Variants of a minibinder against ribosomal protein uS5

The target is bacterial small ribosomal subunit protein uS5: MDLVRVTRVTGGGKRMSFRAVVVAGDKKGKVGIGIDKGKDVSQAIEKATRRAKKDLLSVIIVEGTIPHEVQAKSGPAVILLKPQKKGRGLVAGGAVRTICDLAGIKNISSKILSGSKNKLNNARATMEALKKLKARR

The starting design is an 83-residue minibinder: GPDFILTINLENGFVIVVRFYYDEPEEEPPNLEEAKKILKQLMDFARKELEEAPGVSKAYTERSMKQMKKEFDEIIEEFEKEQ

Predicted complex (target, then binder):
């Protein structure tokens, strides 16, 4: 893993405000997200990072995956998370993949059921789904 | 997608990933000066997080910042070619 990495991504060039999505996690069951905006990158990142570190979620992970299927929504976004067998990896993209990875989940699949392309709400819905996990019998 | 993705692997077991999203696509991309300002702010933030994190050595921090500087320079070269 690279120590620090910066990647330029081609897209729109907005200059009036930045919205940062920060995922912080220990890859050992703890993960948090923070979403915030600011007039510049520094302000947006600092606020979002503080938020992510403040509300770390302890995710129930069993044998590298989640214990059961869960679904959650945030606004119009609806996310379904399914446990997966060892070797399947993270079948998820974008912020959903980042959240699962930094939580330390090794095998999981996700599906965006809503058709929503709002990346922020998809990230929030993922956190809500992870909160619903129970240690089942 | 986001304009920049920053990943900071803190030696203390924590990883921070920052993604930037805009609400209104299809505007003029950042010019060279804006790109330099953004990258400077990312470097300053990364240094601050590495220096403040418990258990992160100065050697790890300096190695990380040196790598980021190389990536910064590559990105700036791309912007210079676009002008």
């Amino acid at each position: 893993m690279d120590l620090v990495r910066v990647t330029r991504v081609t897209g729109g060039g907005k200059r009036m405000s930045f919205r940062a999505v920060v995922v912080a996690g220990d890859k050992k069951g703890k993960v948090g997200i923070g979403i915030d905006k600011g007039k510049d990158v520094s302000q947006a990142i600092e606020k979002a990072t503080r938020r992510a570190k403040k509300d770390l979620l302890s995710v129930i992970i069993v044998e590298g995956t989640i214990p059961h299927e869960v679904q959650a929504k945030s606004g119009p976004a609806v996310i379904l998370l399914k446990p997966q067998k060892k070797g399947r990896g993270l079948v998820a993209g974008g912020a959903v993949r980042t959240i699962c990875d930094l939580a330390g989940i090794k095998n999981i699949s996700s599906k965006i059921l809503s058709g929503s392309k709002n990346k922020l709400n998809n990230a929030r819905a993922t956190m809500e789904a992870l909160k619903k996990l129970k240690a089942r019998r | 997608g986001p304009d920049f993705i920053l990943t900071i692997n803190l030696e203390n077991g924590f990883v921070i990933v920052v993604r930037f999203y805009y609400d209104e696509p299809e505007e003029e991309p950042p010019n060279l000066e804006e790109a330099k300002k953004i990258l400077k702010q990312l470097m300053d933030f990364a240094r601050k997080e590495l220096e403040e994190a418990p258990g992160v050595s100065k050697a790890y921090t300096e190695r990380s910042m040196k790598q980021m500087k190389k990536e910064f320079d590559e990105i700036i070269e791309e912007f210079e070619k676009e002008q």

All structures and outcomes here are computed rather than measured, with each variant judged at its predicted interface.

Q: Should I worry about what the binder mutation L6F does to binding?

A: No, predicted binding stays about the same. Binder L6, in the first strand, only grazes target V4, R5 and V6, and the larger phenylalanine finds no lasting contact. Binder N9 and F79 lose their packing against target M1 and R8, respectively, at no evident cost. The starting design remains the incumbent, the best design so far and the parent of the next variant.

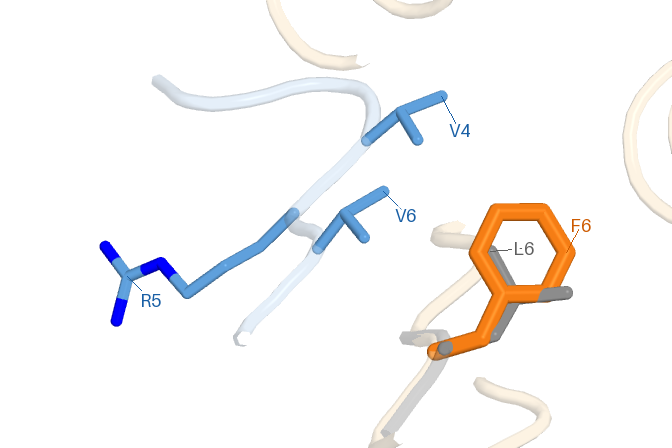
L6F beside target V4, R5 and V6, with the old side chain gray, the new one orange and target residues blue. Here and below, any dashes link polar atoms that lie close in one sampled model; only those that persist from model to model count as bonds in the text.

Q: How do L50P and R63F together affect complex formation?

A: Complex formation is predicted to be strongly disfavoured. Binder L50, in the first helix, lightly touches target V4, and binder R63, in the second, brushes target L3. The variant cannot be placed reliably on the target. Proline lacks the backbone hydrogen that a helix needs, so a disrupted fold is plausible, but neither mutation is tested alone.

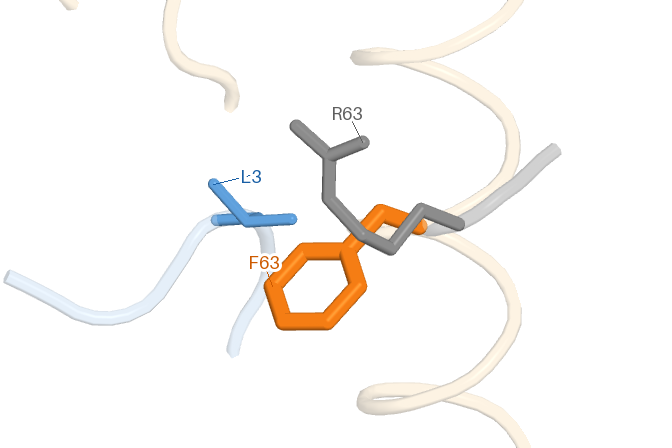
R63F near target L3, with the variant laid onto the incumbent's pose.

Q: Should I expect F14S to leave binding intact, or change it?

A: Expect it to stay roughly intact. Binder F14, in the second strand, rests against target A24, G25, D26 and L56, whereas serine only skims G25 and D26. Next door, binder V15 gains contact with target K27. The ring appears dispensable despite the surface it covers, and the incumbent stands.

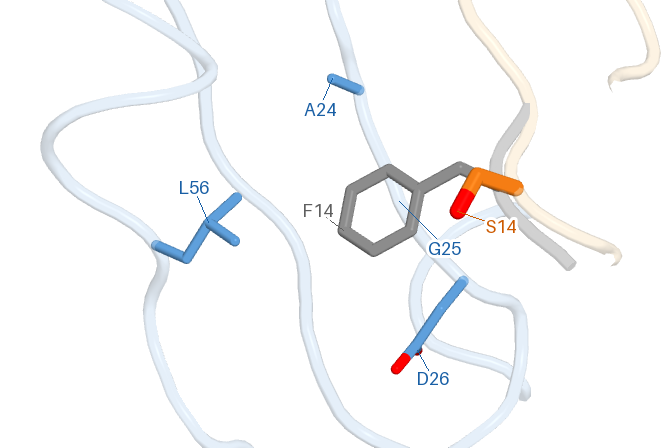
F14S with target A24, G25, D26 and L56.

Q: Does E34D cost us anything in binding?

A: No, predicted binding holds, and the incumbent is unchanged. In this design, neither glutamate nor aspartate at this first-helix position keeps a steady hold on the target, and the charge is conserved. New contacts elsewhere, including binder P30 against target G12, bring no clear benefit.

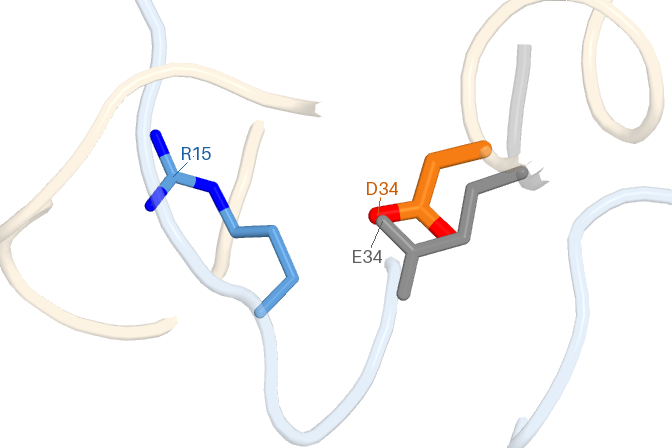
E34D with target R15.

Q: What is the binding consequence of the M68L variant?

A: Predicted binding is greatly enhanced, and this variant becomes the incumbent. Methionine and leucine both pack from the binder's second helix against target V4 and V6. Binder I8 now also meets target V4, and binder N9 hydrogen-bonds to the backbone of target D2, although binder R19 comes close to the like-charged target K119. Leucine is branched and less flexible than methionine, so it may seat more firmly on the valines. That is an inference, since its unchanged partners do not explain so large a gain.

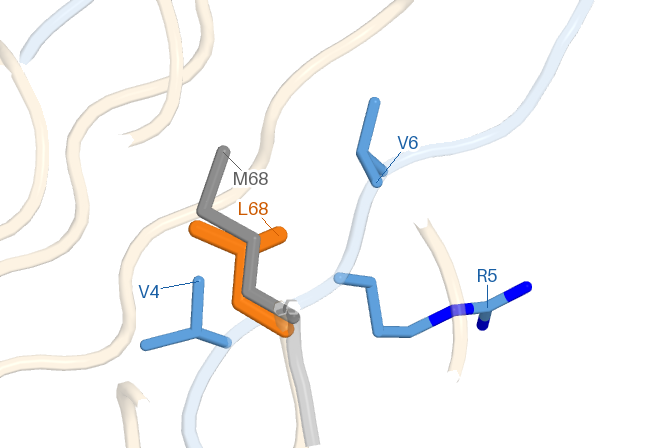
M68L with target V4, R5 and V6.

Q: What happens to binding when the binder also carries E24P and F45S?

A: Binding is predicted to stay level, so neither mutation is kept. Binder E24, in a loop, grazes target R15, while proline settles against target M16. In the first helix, binder F45 covers target I45 and T49, and serine retains only I45. Binder R19 also gains packing on target G94 and A95. The mutations may each be neutral, or their effects may cancel.

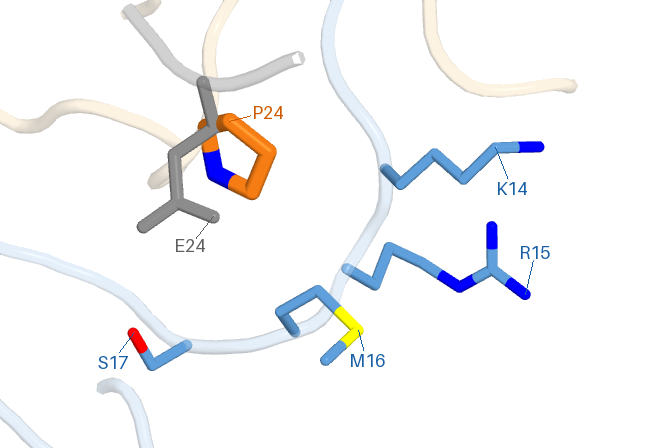
E24P with target K14, R15, M16 and S17.

Q: Should I worry about what D3L and D23A do to binding?

A: No, they are predicted to enhance it greatly, and both join M68L in the incumbent. Binder position 3 keeps its backbone hydrogen bond to target V9, while its packing moves from V9 to G11 and G12 in the same target loop. Neighbouring binder P2 now engages target V9 and G11.

Binder D23 has no stable contact in the previous incumbent, but alanine at this loop position makes backbone hydrogen bonds with target S17 and R19 and nestles against target S17, F18 and K37. Aspartate is costly to strip of water, so nonpolar replacements may allow a closer fit, even near basic residues. The credit belongs to the pair, as neither is tested alone.

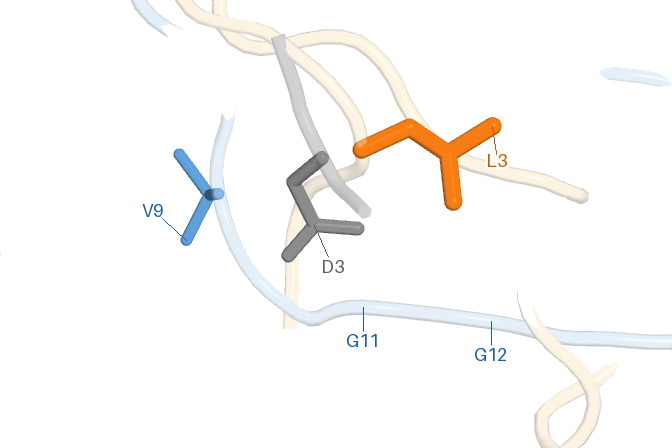
D3L with target V9, G11 and G12.

Q: How do F14W and N31T together affect complex formation?

A: They are predicted to leave it essentially unaffected, and neither is carried forward. Tryptophan covers the same target residues as phenylalanine, A24, G25, D26 and L56, so the larger ring finds no new packing partner. Binder N31, in a loop, has no lasting contact, and threonine only brushes target R15.

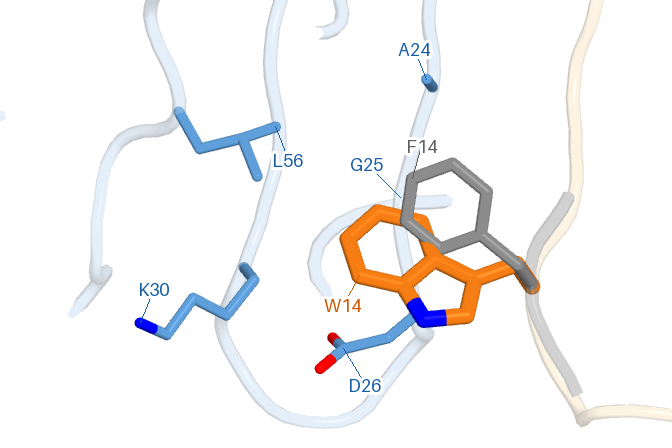
F14W with target A24, G25, D26, K30 and L56.

Q: Should I expect F4L with Y21F to leave binding intact, or change it?

A: Expect a large change for the worse. Binder F4 lies against target R8, whereas leucine contacts target V6 instead. The pose shifts, and binder P2 and L3 lose their backbone hydrogen bonds to target G11 and V9. At binder position 21, phenylalanine preserves tyrosine's backbone bond to target R19 and its packing on target R19 and V21. Suspicion therefore falls on F4L, since an aromatic face suits arginine's flat, charged group, but a role for the missing tyrosine hydroxyl cannot be excluded.

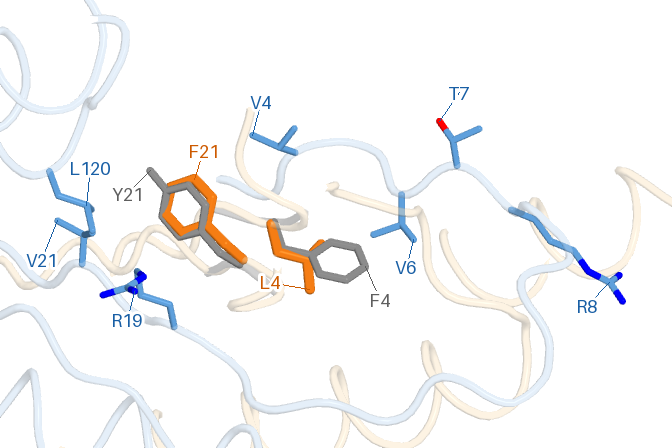
F4L and Y21F with target residues including V6, R8, R19 and V21.

Q: Does Y22P cost us anything in binding?

A: Yes, predicted binding weakens. Binder Y22, at the end of the second strand, spreads across target G12, G13, K14, R15 and F18, while proline reaches only G12. Backbone hydrogen bonds from binder P2 to target G11 and from binder E24 to target K14 also disappear. The tyrosine probably supports this target loop in a way that small, rigid proline cannot.

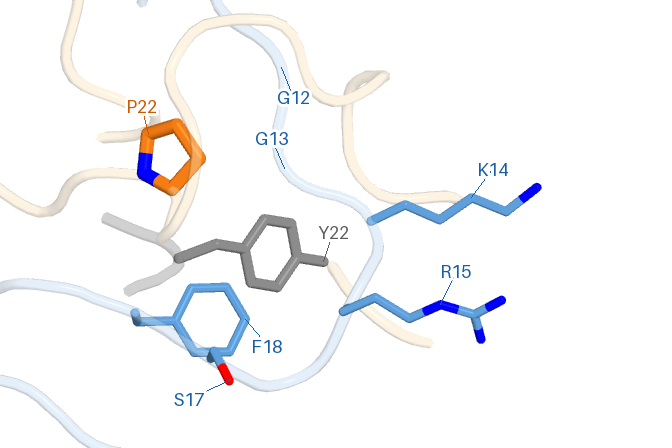
Y22P with target G12, G13, K14, R15, S17 and F18.

Q: What is the binding consequence of the N9L variant?

A: Predicted binding is reduced. The side chain of binder N9, in the first strand, hydrogen-bonds to the backbone of target D2 and L3. Leucine keeps the main-chain pairing with target L3 and packs against target M1 and L3, but cannot make those side-chain bonds. This exposed stretch of backbone seems to prefer a polar partner to extra hydrophobic surface.

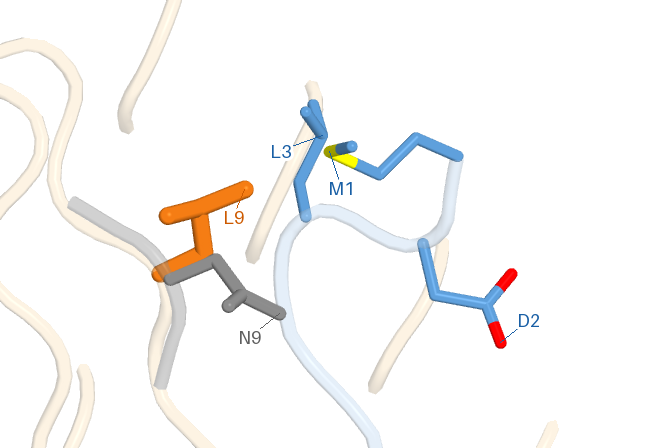
N9L with target M1, D2 and L3.

Q: What happens to binding when the binder carries V15W and R19L?

A: Binding is predicted to deteriorate. Both second-strand positions keep their backbone pairing. Tryptophan touches target K27 and L102 just as valine does, and leucine packs against target V21 and A95 where arginine meets G94 and A95. Farther away, binder P2 and L3 lose their hold on target G11. The local contacts do not explain the decline or show which mutation causes it.

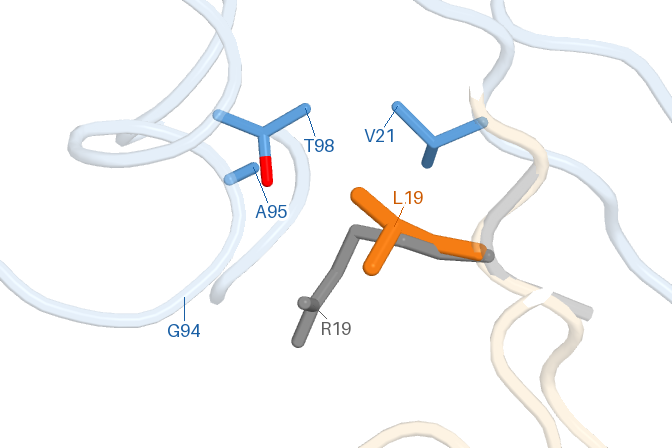
R19L with target V21, G94, A95 and T98.

Q: Should I worry about what L6F and F14D do to binding?

A: Yes, binding is predicted to worsen sharply. Phenylalanine at binder position 6 now packs against target V4 and V6, which leucine only grazes, while binder I8 loses target V4. Aspartate at position 14 gives up target A24 and L56 and barely reaches G25 and D26. Because serine is tolerated there, repulsion from target D26 is a likelier cause than loss of the ring. L6F alone is neutral in the starting design, but it may behave differently beside binder L68, so the blame remains uncertain.

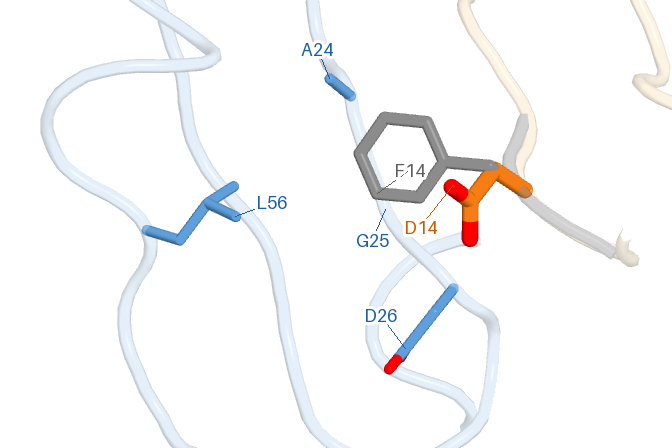
F14D with target A24, G25, D26 and L56.

Q: How does F4Q affect complex formation?

A: Complex formation is predicted to be strongly disfavoured. Glutamine removes the ring that lies against target R8, and no trustworthy pose emerges from which to read new contacts. This single mutation isolates the importance of binder F4. Together with the variant carrying F4L, it suggests that neither a polar nor an aliphatic side chain replaces the aromatic one.

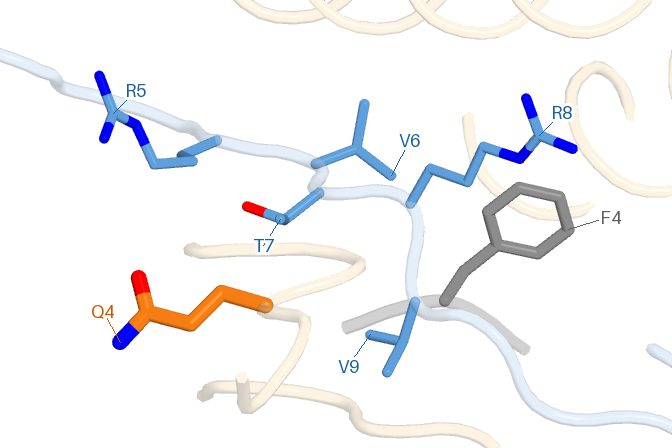
F4Q near target R5, V6, T7, R8 and V9, with the variant laid onto the incumbent's pose.

Q: Should I expect F45L with A46K to leave binding intact, or change it?

A: Expect it to become much worse. Binder F45 covers target I45 and T49, while leucine only skims target V41 and I45. Binder A46 sits just within reach of target V4, and lysine finds no steady partner. The binder shifts, losing backbone bonds to target V9 and G11. Since the variant carrying F45S holds level, a long, charged lysine in a tight space is the likelier cause, though it is not tested alone.

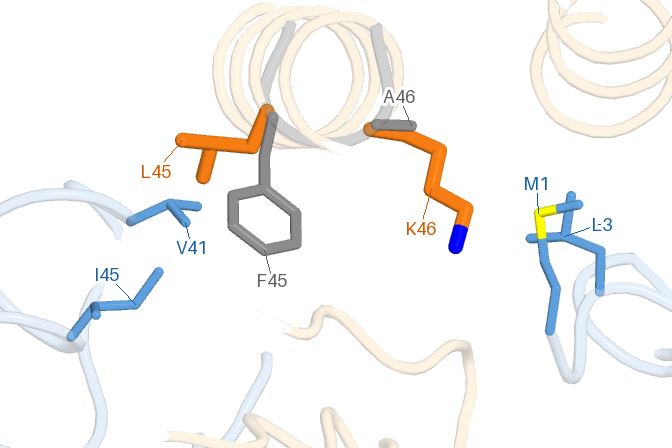
F45L and A46K near target M1, L3, V41 and I45, with the old binder laid onto the new pose.

Q: Does S64A cost us anything in binding?

A: No, predicted binding holds, and the incumbent stays. Alanine packs from the second helix against target L3 and V4 just as serine does. Binder N9 loses a hydrogen bond to the backbone of target L3 without evident penalty. The serine hydroxyl appears unnecessary.

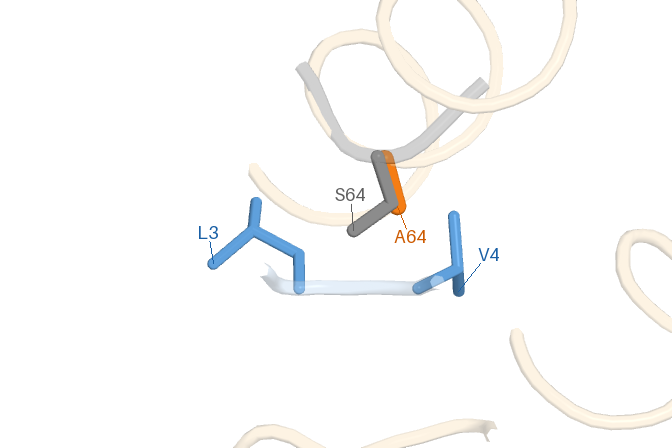
S64A with target L3 and V4.

Q: What is the binding consequence of the I5H variant?

A: Predicted binding is reduced. Binder I5 pairs with the backbone of target T7 and leans on target V9. Histidine keeps the pairing but loses the packing. Hydrophobic, beta-branched isoleucine probably suits both the strand and the neighbouring valine better than a polar ring does.

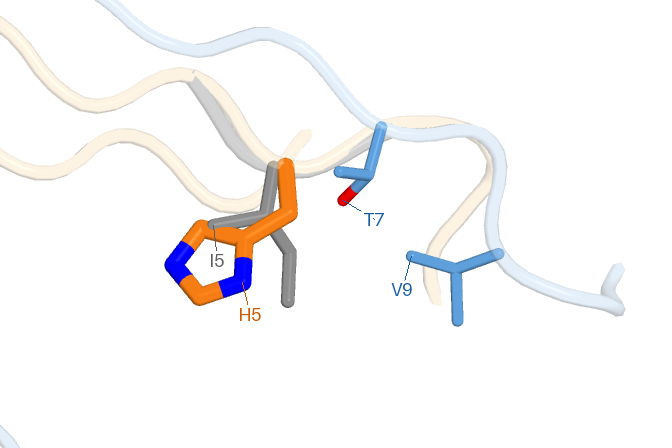
I5H with target T7 and V9.

The best design overall carries D3L, D23A and M68L, and is predicted to bind far better than the start, with a confidently modelled interface: GPLFILTINLENGFVIVVRFYYAEPEEEPPNLEEAKKILKQLMDFARKELEEAPGVSKAYTERSMKQLKKEFDEIIEEFEKEQ

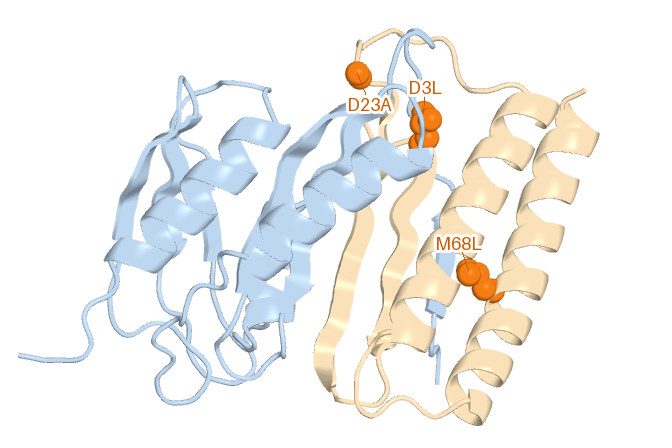
The whole final complex, with the target pale blue, the binder pale orange and the side chains changed by D3L, D23A and M68L as orange spheres.

The predictions favour a binder that pairs backbone to backbone with two target strands, its first strand running along target L3 to V9 and its second along target R19 to G25. On the first strand they favour an aromatic ring at position 4 against target R8, a branched hydrophobic residue at 5 against target V9, and a hydrogen-bonding side chain at 9. Around the target loop from V9 to S17, they favour tyrosine at binder position 22, with leucine at 3 and alanine at 23 as a pair. In the second helix, leucine at 68 is preferred to methionine against target V4 and V6.

Binder position 14 accepts serine or a large ring, and 64 accepts serine or alanine. The predictions disfavour F4Q, I5H, N9L and Y22P individually. With less certainty, because each comes with a second mutation, they also argue against proline at binder position 50, lysine at 46, an acid at 14 beside target D26, and the combination of V15W with R19L.